The binder covers a patch of loops, strands and a short helical stretch on the ferredoxin subunit of 3-phenylpropionate/trans-cinnamate dioxygenase from Microbacteriaceae. This surface mixes aromatic and other nonpolar side chains with histidines and glutamates.

Target sequence: MSRMKALDLSDLVQDQATRVVLDDVPMAVVLDSEGNVHAIGDTCTHGEISLSEGFVDGDTLECWAHGSAFSLCTGKPLNLPAYEPVPVYVVEIEDGVVYIDPHVTKEIAV

The starting design, a three-helix minibinder of 73 residues: GISEEERRRMLRELEERFELMANPEYQEREWRRNKKVLRRKGVDVTTPEARERFARGYREGIEEVARMIEELQ

Folding the sequences together gives this model.
Amino acid sequence: MSRMKALDLSDLVQDQATRVVLDDVPMAVVLDSEGNVHAIGDTCTHGEISLSEGFVDGDTLECWAHGSAFSLCTGKPLNLPAYEPVPVYVVEIEDGVVYIDPHVTKEIAV
Amino acid sequence: GISEEERRRMLRELEERFELMANPEYQEREWRRNKKVLRRKGVDVTTPEARERFARGYREGIEEVARMIEELQ
């Protein structure tokens, strides 16, 4: 009811971001090198640039336009010019399917 | 607000970012990195339109850095 199917786990390519839109909420979904699946907001905080077109490195995703990287775990920018975090979504995997509720984000401690 | 020390630190970081992005060799390197991602997604990166889209987004990135520098000065 609240969570939606985002995609099949097998559709993800390790260390690449895949863009998914759920209930009009665009997300960058990443399968990292340790097998963890992350979902963060797809829009870079400095414009309409898609983060899913950027560069995955470990647990970070770097915007191709500004060079700011964001933590996949916390959504916080690691360097300027990005200053504000992107939302981080709760990911559930069941029977090889990735589920996300686009209206539920993780609480990030300051 | 931010402290004067934080403001100066942010300015230094932004100015370094601006200088890096203004370097044509760095821009070409970033284009090559972006092309790899786009190719994996099935985008035809050989078209003039693909390069023009990159150049526009990259220019917007430089302009955002410049705007932040002006705001912090």

All structures and binding outcomes here are computed, and none is measured in a laboratory. Each mutant is made from, and compared with, the current lead, the best binder so far.

## Mutant 1

What do M10F and F54I do together? Predicted binding is greatly reduced. The binder's Met10 in helix 1 rests against target Leu80, and its Phe54 in helix 3 against target Trp64. Reshaping either side chain may spoil that fit, but the mutant has no reliable bound model to inspect.

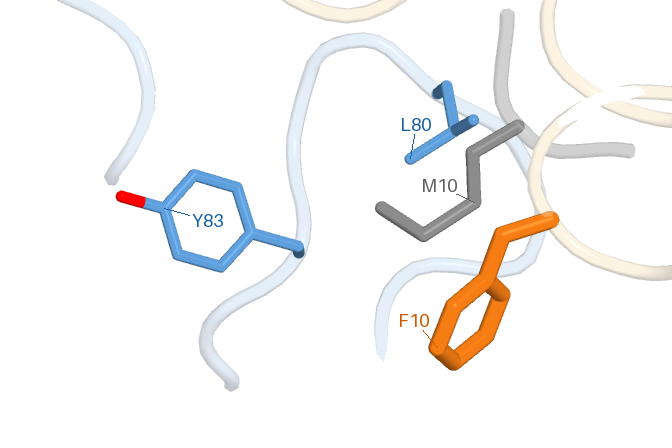
M10F beside target Leu80 and Tyr83, with the old side chain gray, the new one orange and target residues blue. Only one of the repeated predictions is pictured each time, with dashes for its possible hydrogen bonds; the text counts only contacts that most of the models share.

## Mutant 2

How does R53Y in helix 3 fare? It reduces predicted binding. The arginine forms a salt bridge with target Glu53, whereas tyrosine hydrogen-bonds to that glutamate and lies against both it and target Trp64. Meanwhile, binder Asn34 and Leu38 lose their contacts with the glutamate, which may outweigh the gains.

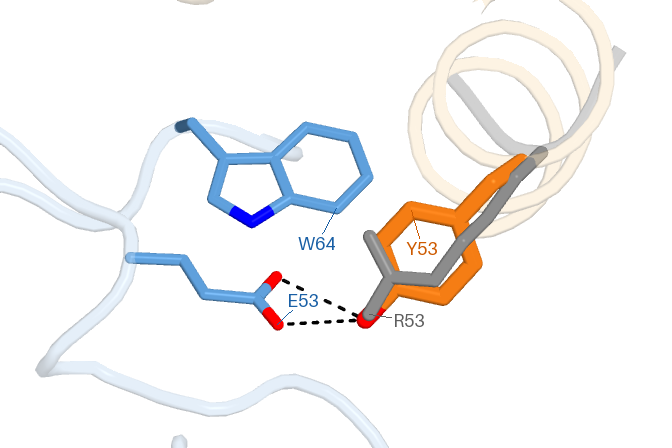
R53Y with target Glu53 and Trp64.

## Mutant 3

What follows from G57Y with Y58V? Predicted binding is sharply reduced. Both original helix 3 residues graze target Trp64 and Ala65, and the mutant cannot be placed with confidence. A ring may not fit where glycine sits, or the lost tyrosine may support the fold.

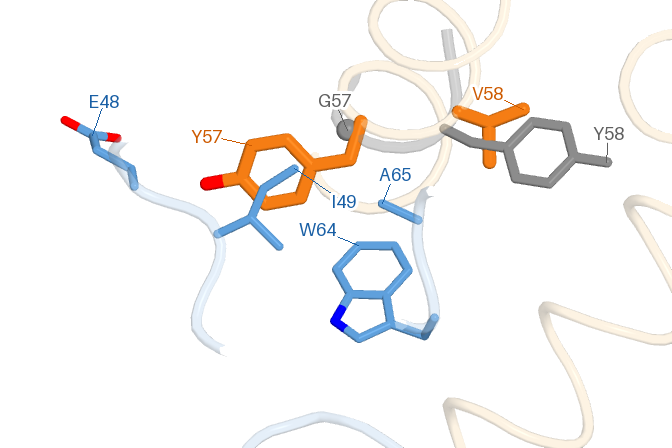
G57Y and Y58V near target Glu48, Ile49, Trp64 and Ala65.

## Mutant 4

What is the effect of N23D, in a binder loop? Predicted binding is reduced. The change adds a negative charge, but neither side chain touches the target consistently, so the contacts do not explain the loss.

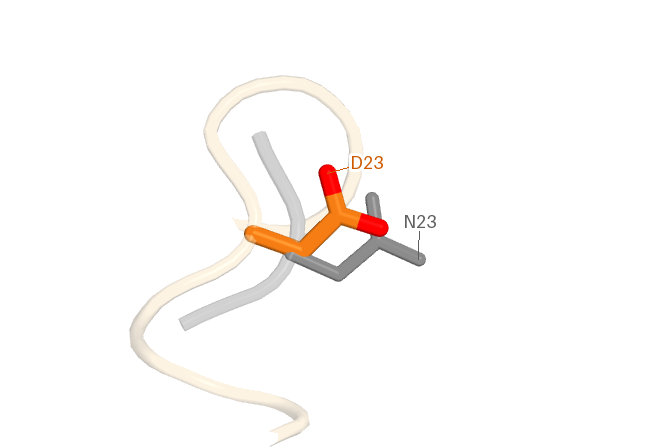
N23D, with no target residue near enough to draw.

## Mutant 5

What happens when E64D shortens a helix 3 side chain? The result is reduced predicted binding. Aspartate keeps the contact with target His46 and adds a hydrogen bond to target His66, which leaves the decline unexplained.

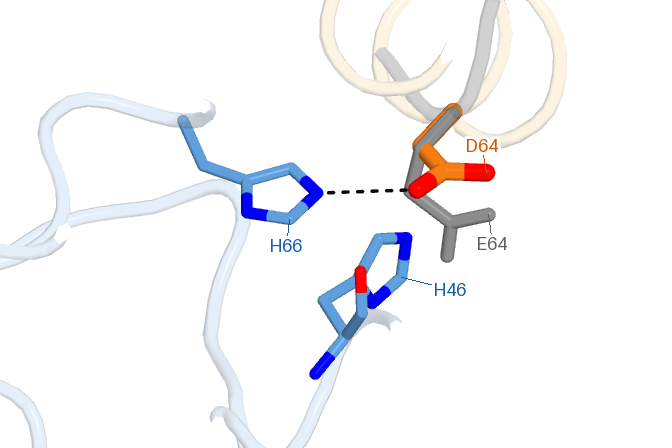
E64D beside target His46 and His66.

## Mutant 6

How does helix 2 take N34W? Predicted binding is improved, and this mutant becomes the current lead. Asparagine hydrogen-bonds to the backbone of target Glu53 and touches target Trp64. Tryptophan gives up the bond but lies against both residues, suggesting that more nonpolar surface suits this spot.

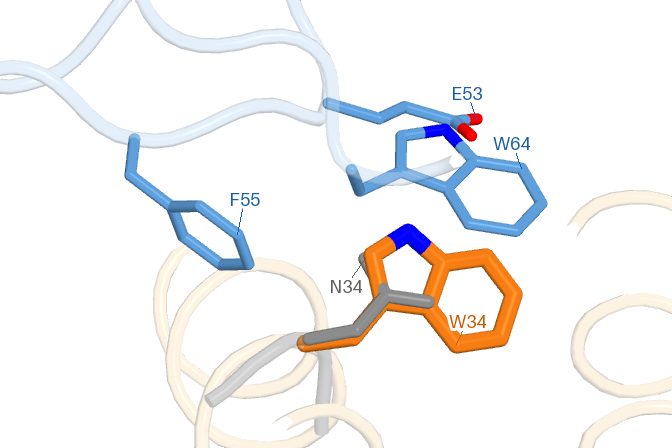
N34W with target Glu53, Phe55 and Trp64.

## Mutant 7

What comes of pairing R33E with E64I? Predicted binding is greatly reduced, and no dependable complex emerges. Binder Arg33 in helix 2 leans on target Phe55 and forms a salt bridge with target Glu62, which would probably repel a glutamate. Isoleucine also cannot keep binder Glu64's hydrogen bond to target His46, so either change may contribute.

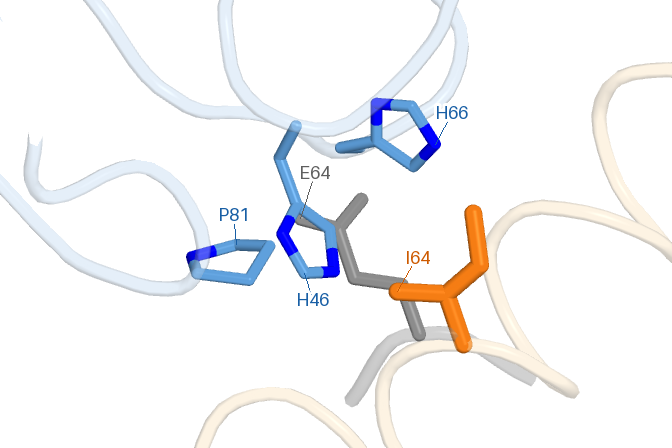
E64I near target His46, His66 and Pro81.

## Mutant 8

Where do E60P and M68Q, both in helix 3, leave the design? Predicted binding is essentially unchanged, and neither is kept. Proline loses a marginal contact with target Ile49. Glutamine preserves methionine's contact with target Pro81, hydrogen-bonds to its backbone and reaches target Tyr83, yet the pair brings no net gain.

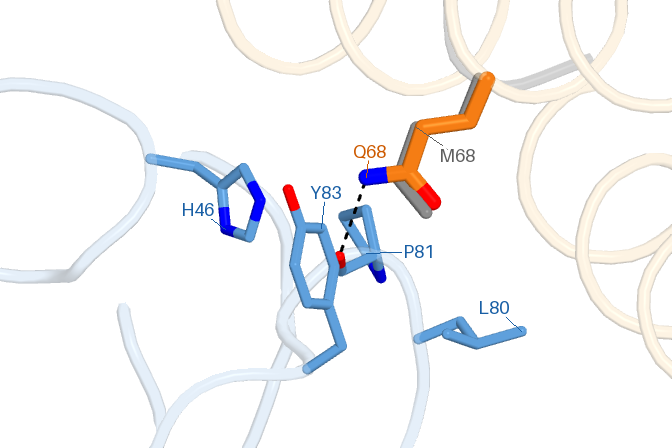
M68Q among target His46, Leu80, Pro81 and Tyr83.

## Mutant 9

What about E30I with L38F in helix 2? They leave predicted binding about the same, so the current lead stands. Isoleucine removes a negative charge near target Glu62 and meets target Phe55, while phenylalanine touches target Glu53 as leucine does. Binder Trp34 loses its contact with target Glu53, perhaps offsetting any benefit.

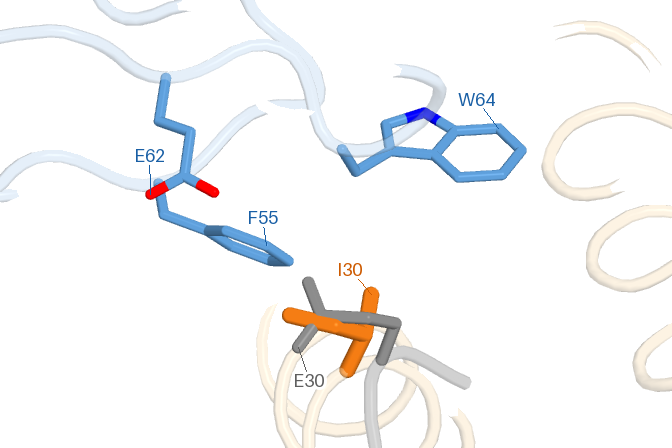
E30I with target Phe55, Glu62 and Trp64.

## Mutant 10

How does the design respond to E19R and W34L? Predicted binding is improved, and both pass into the current lead. Leucine keeps tryptophan's contact with target Trp64, though not with target Glu53, so a smaller nonpolar group seems sufficient. Position 19 in helix 1 has no lasting target contact either way, but arginine's charge might suit this acidic target. Neither change can be credited alone.

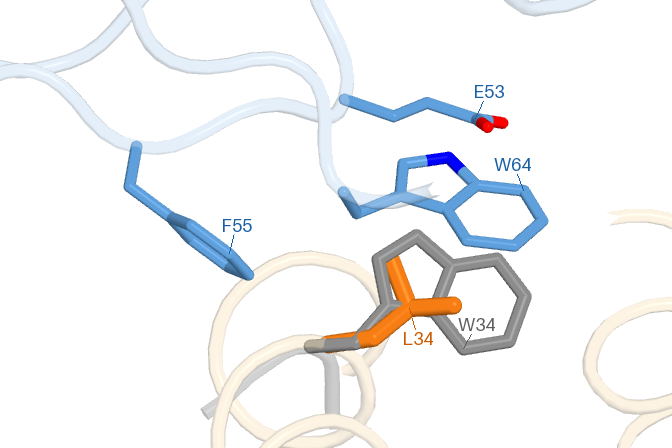
W34L beside target Glu53, Phe55 and Trp64.

## Mutant 11

What results from combining E64D and M68Y? Predicted binding is strongly reduced. Binder position 64 trades target Pro81 for target His46, while tyrosine at 68 keeps Pro81 and adds target Tyr83. Aspartate is also unfavorable alone in mutant 5, but the bulky tyrosine may share responsibility.

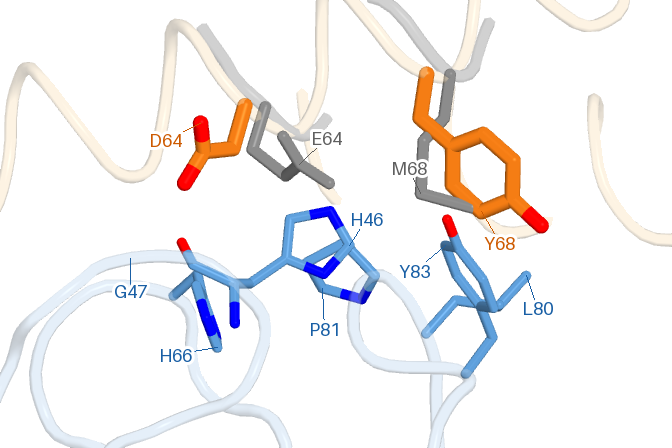
E64D and M68Y near target His46, His66, Pro81 and Tyr83.

## Mutant 12

How do R33F and L38R affect the design? They greatly reduce predicted binding, leaving no trustworthy bound arrangement. Phenylalanine cannot make arginine's salt bridge to target Glu62, and position 38 swaps a leucine resting on target Glu53 for a long, charged chain. Either loss could matter.

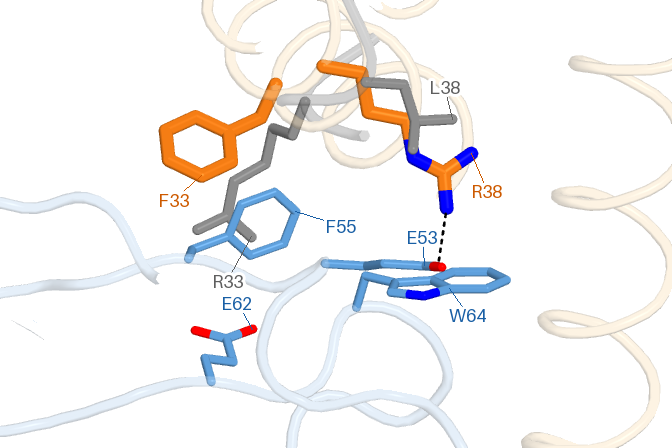
R33F and L38R with target Glu53, Phe55, Glu62 and Trp64.

## Mutant 13

What do two isoleucines, M21I and R33I, bring? Predicted binding is greatly reduced, and the binder's placement becomes uncertain. The changes remove a helix 1 methionine that touches target His66, along with the salt bridge to target Glu62. Their effects cannot be separated here.

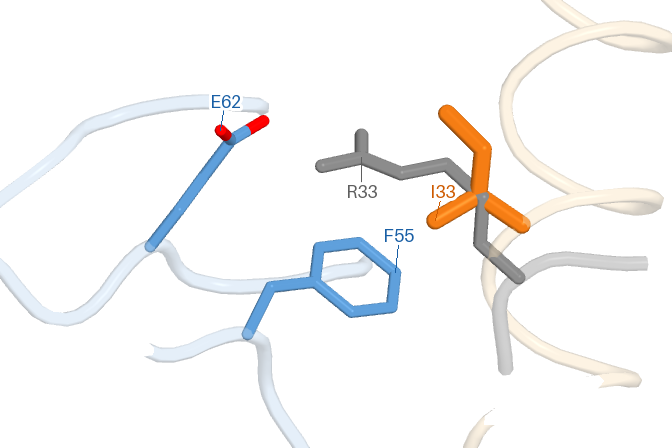
R33I beside target Phe55 and Glu62.

## Mutant 14

What does M21V do by itself? It sharply reduces predicted binding, with no convincing complex. Short, branched valine probably cannot reach target His66 as methionine does, and it is also less suited to a helix.

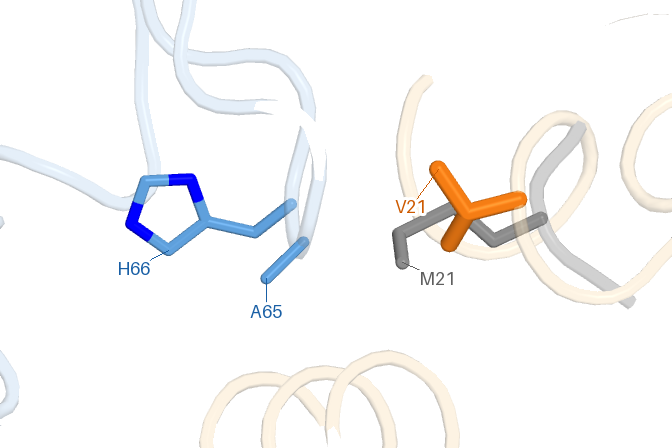
M21V laid onto the earlier design's pose, near target Ala65 and His66.

## Mutant 15

How does E13N fare alongside Y58L? Predicted binding is much reduced, and no reliable placement is found. Binder Glu13 in helix 1 touches target Leu80 and hydrogen-bonds to its backbone, which the shorter asparagine may not reach. Binder Tyr58 only brushes target Trp64 and Ala65, but its loss may also count.

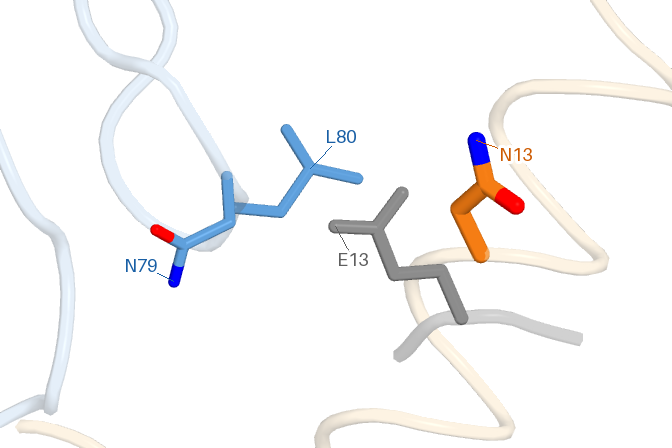
E13N with target Asn79 and Leu80.

## Mutant 16

What happens when R53Y comes with E64L? Predicted binding is improved, and both are kept. Tyrosine again replaces the salt bridge to target Glu53 with a hydrogen bond and lies against it and target Trp64. Leucine retains target Pro81 and adds target Thr45, plausibly suiting them better than a charged glutamate does. Since R53Y alone is unfavorable in mutant 2, the gain may come from leucine or from tyrosine's altered surroundings.

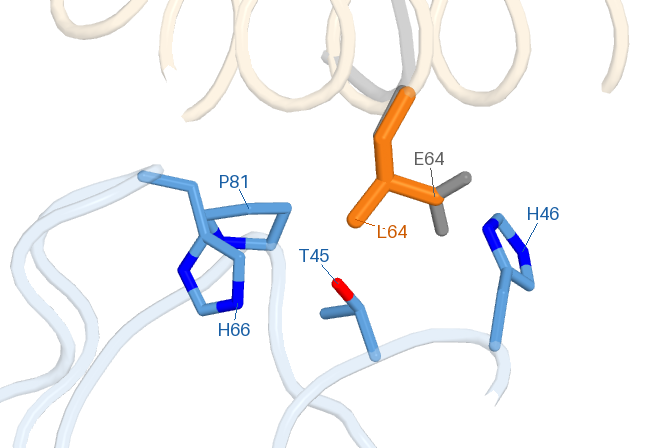
E64L among target Thr45, His46, His66 and Pro81.

## What the target wants

Mutant 16 is the best design overall. It carries E19R, N34L, R53Y and E64L, and its predicted binding is greatly improved over the start, with a confidently modelled interface.

Final sequence: GISEEERRRMLRELEERFRLMANPEYQEREWRRLKKVLRRKGVDVTTPEAREYFARGYREGIELVARMIEELQ

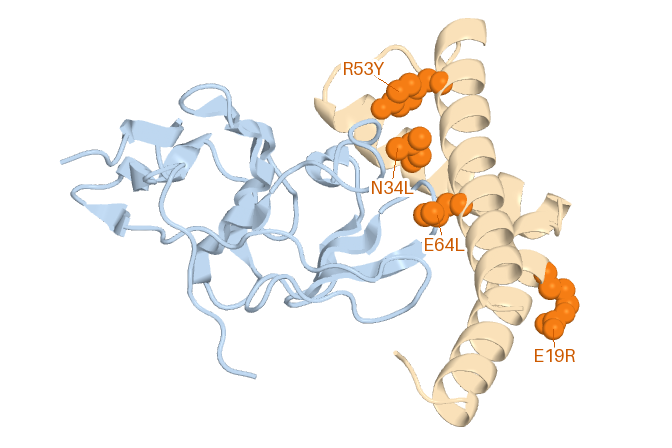
The final complex, with the target pale blue, the binder pale orange and side chains that differ from the start as orange spheres.

The predictions favor nonpolar cover over two areas. Around target Leu80 and Pro81, the binder supplies Met10, Leu14, Leu64, Val65 and Met68. Around target Glu53, Phe55 and Trp64, it supplies Leu34, Val37, Leu38 and the rings of Tyr53 and Phe54. A long, flexible binder Met21 is favored at target His66.

The favored design also holds polar anchors: binder Arg33 pairs with target Glu62, while binder Glu13 and Lys41 hydrogen-bond to the target's backbone. Every replacement of Arg33 comes with a large predicted loss, though always alongside another change.

In the binder, the predictions argue against valine at 21 and aspartate at 23 or 64. Less certainly, because those changes come in pairs, they argue against disturbing Met10, Glu13, Phe54, Gly57 or Tyr58. Extra hydrogen bonds do not by themselves ensure improved predicted binding.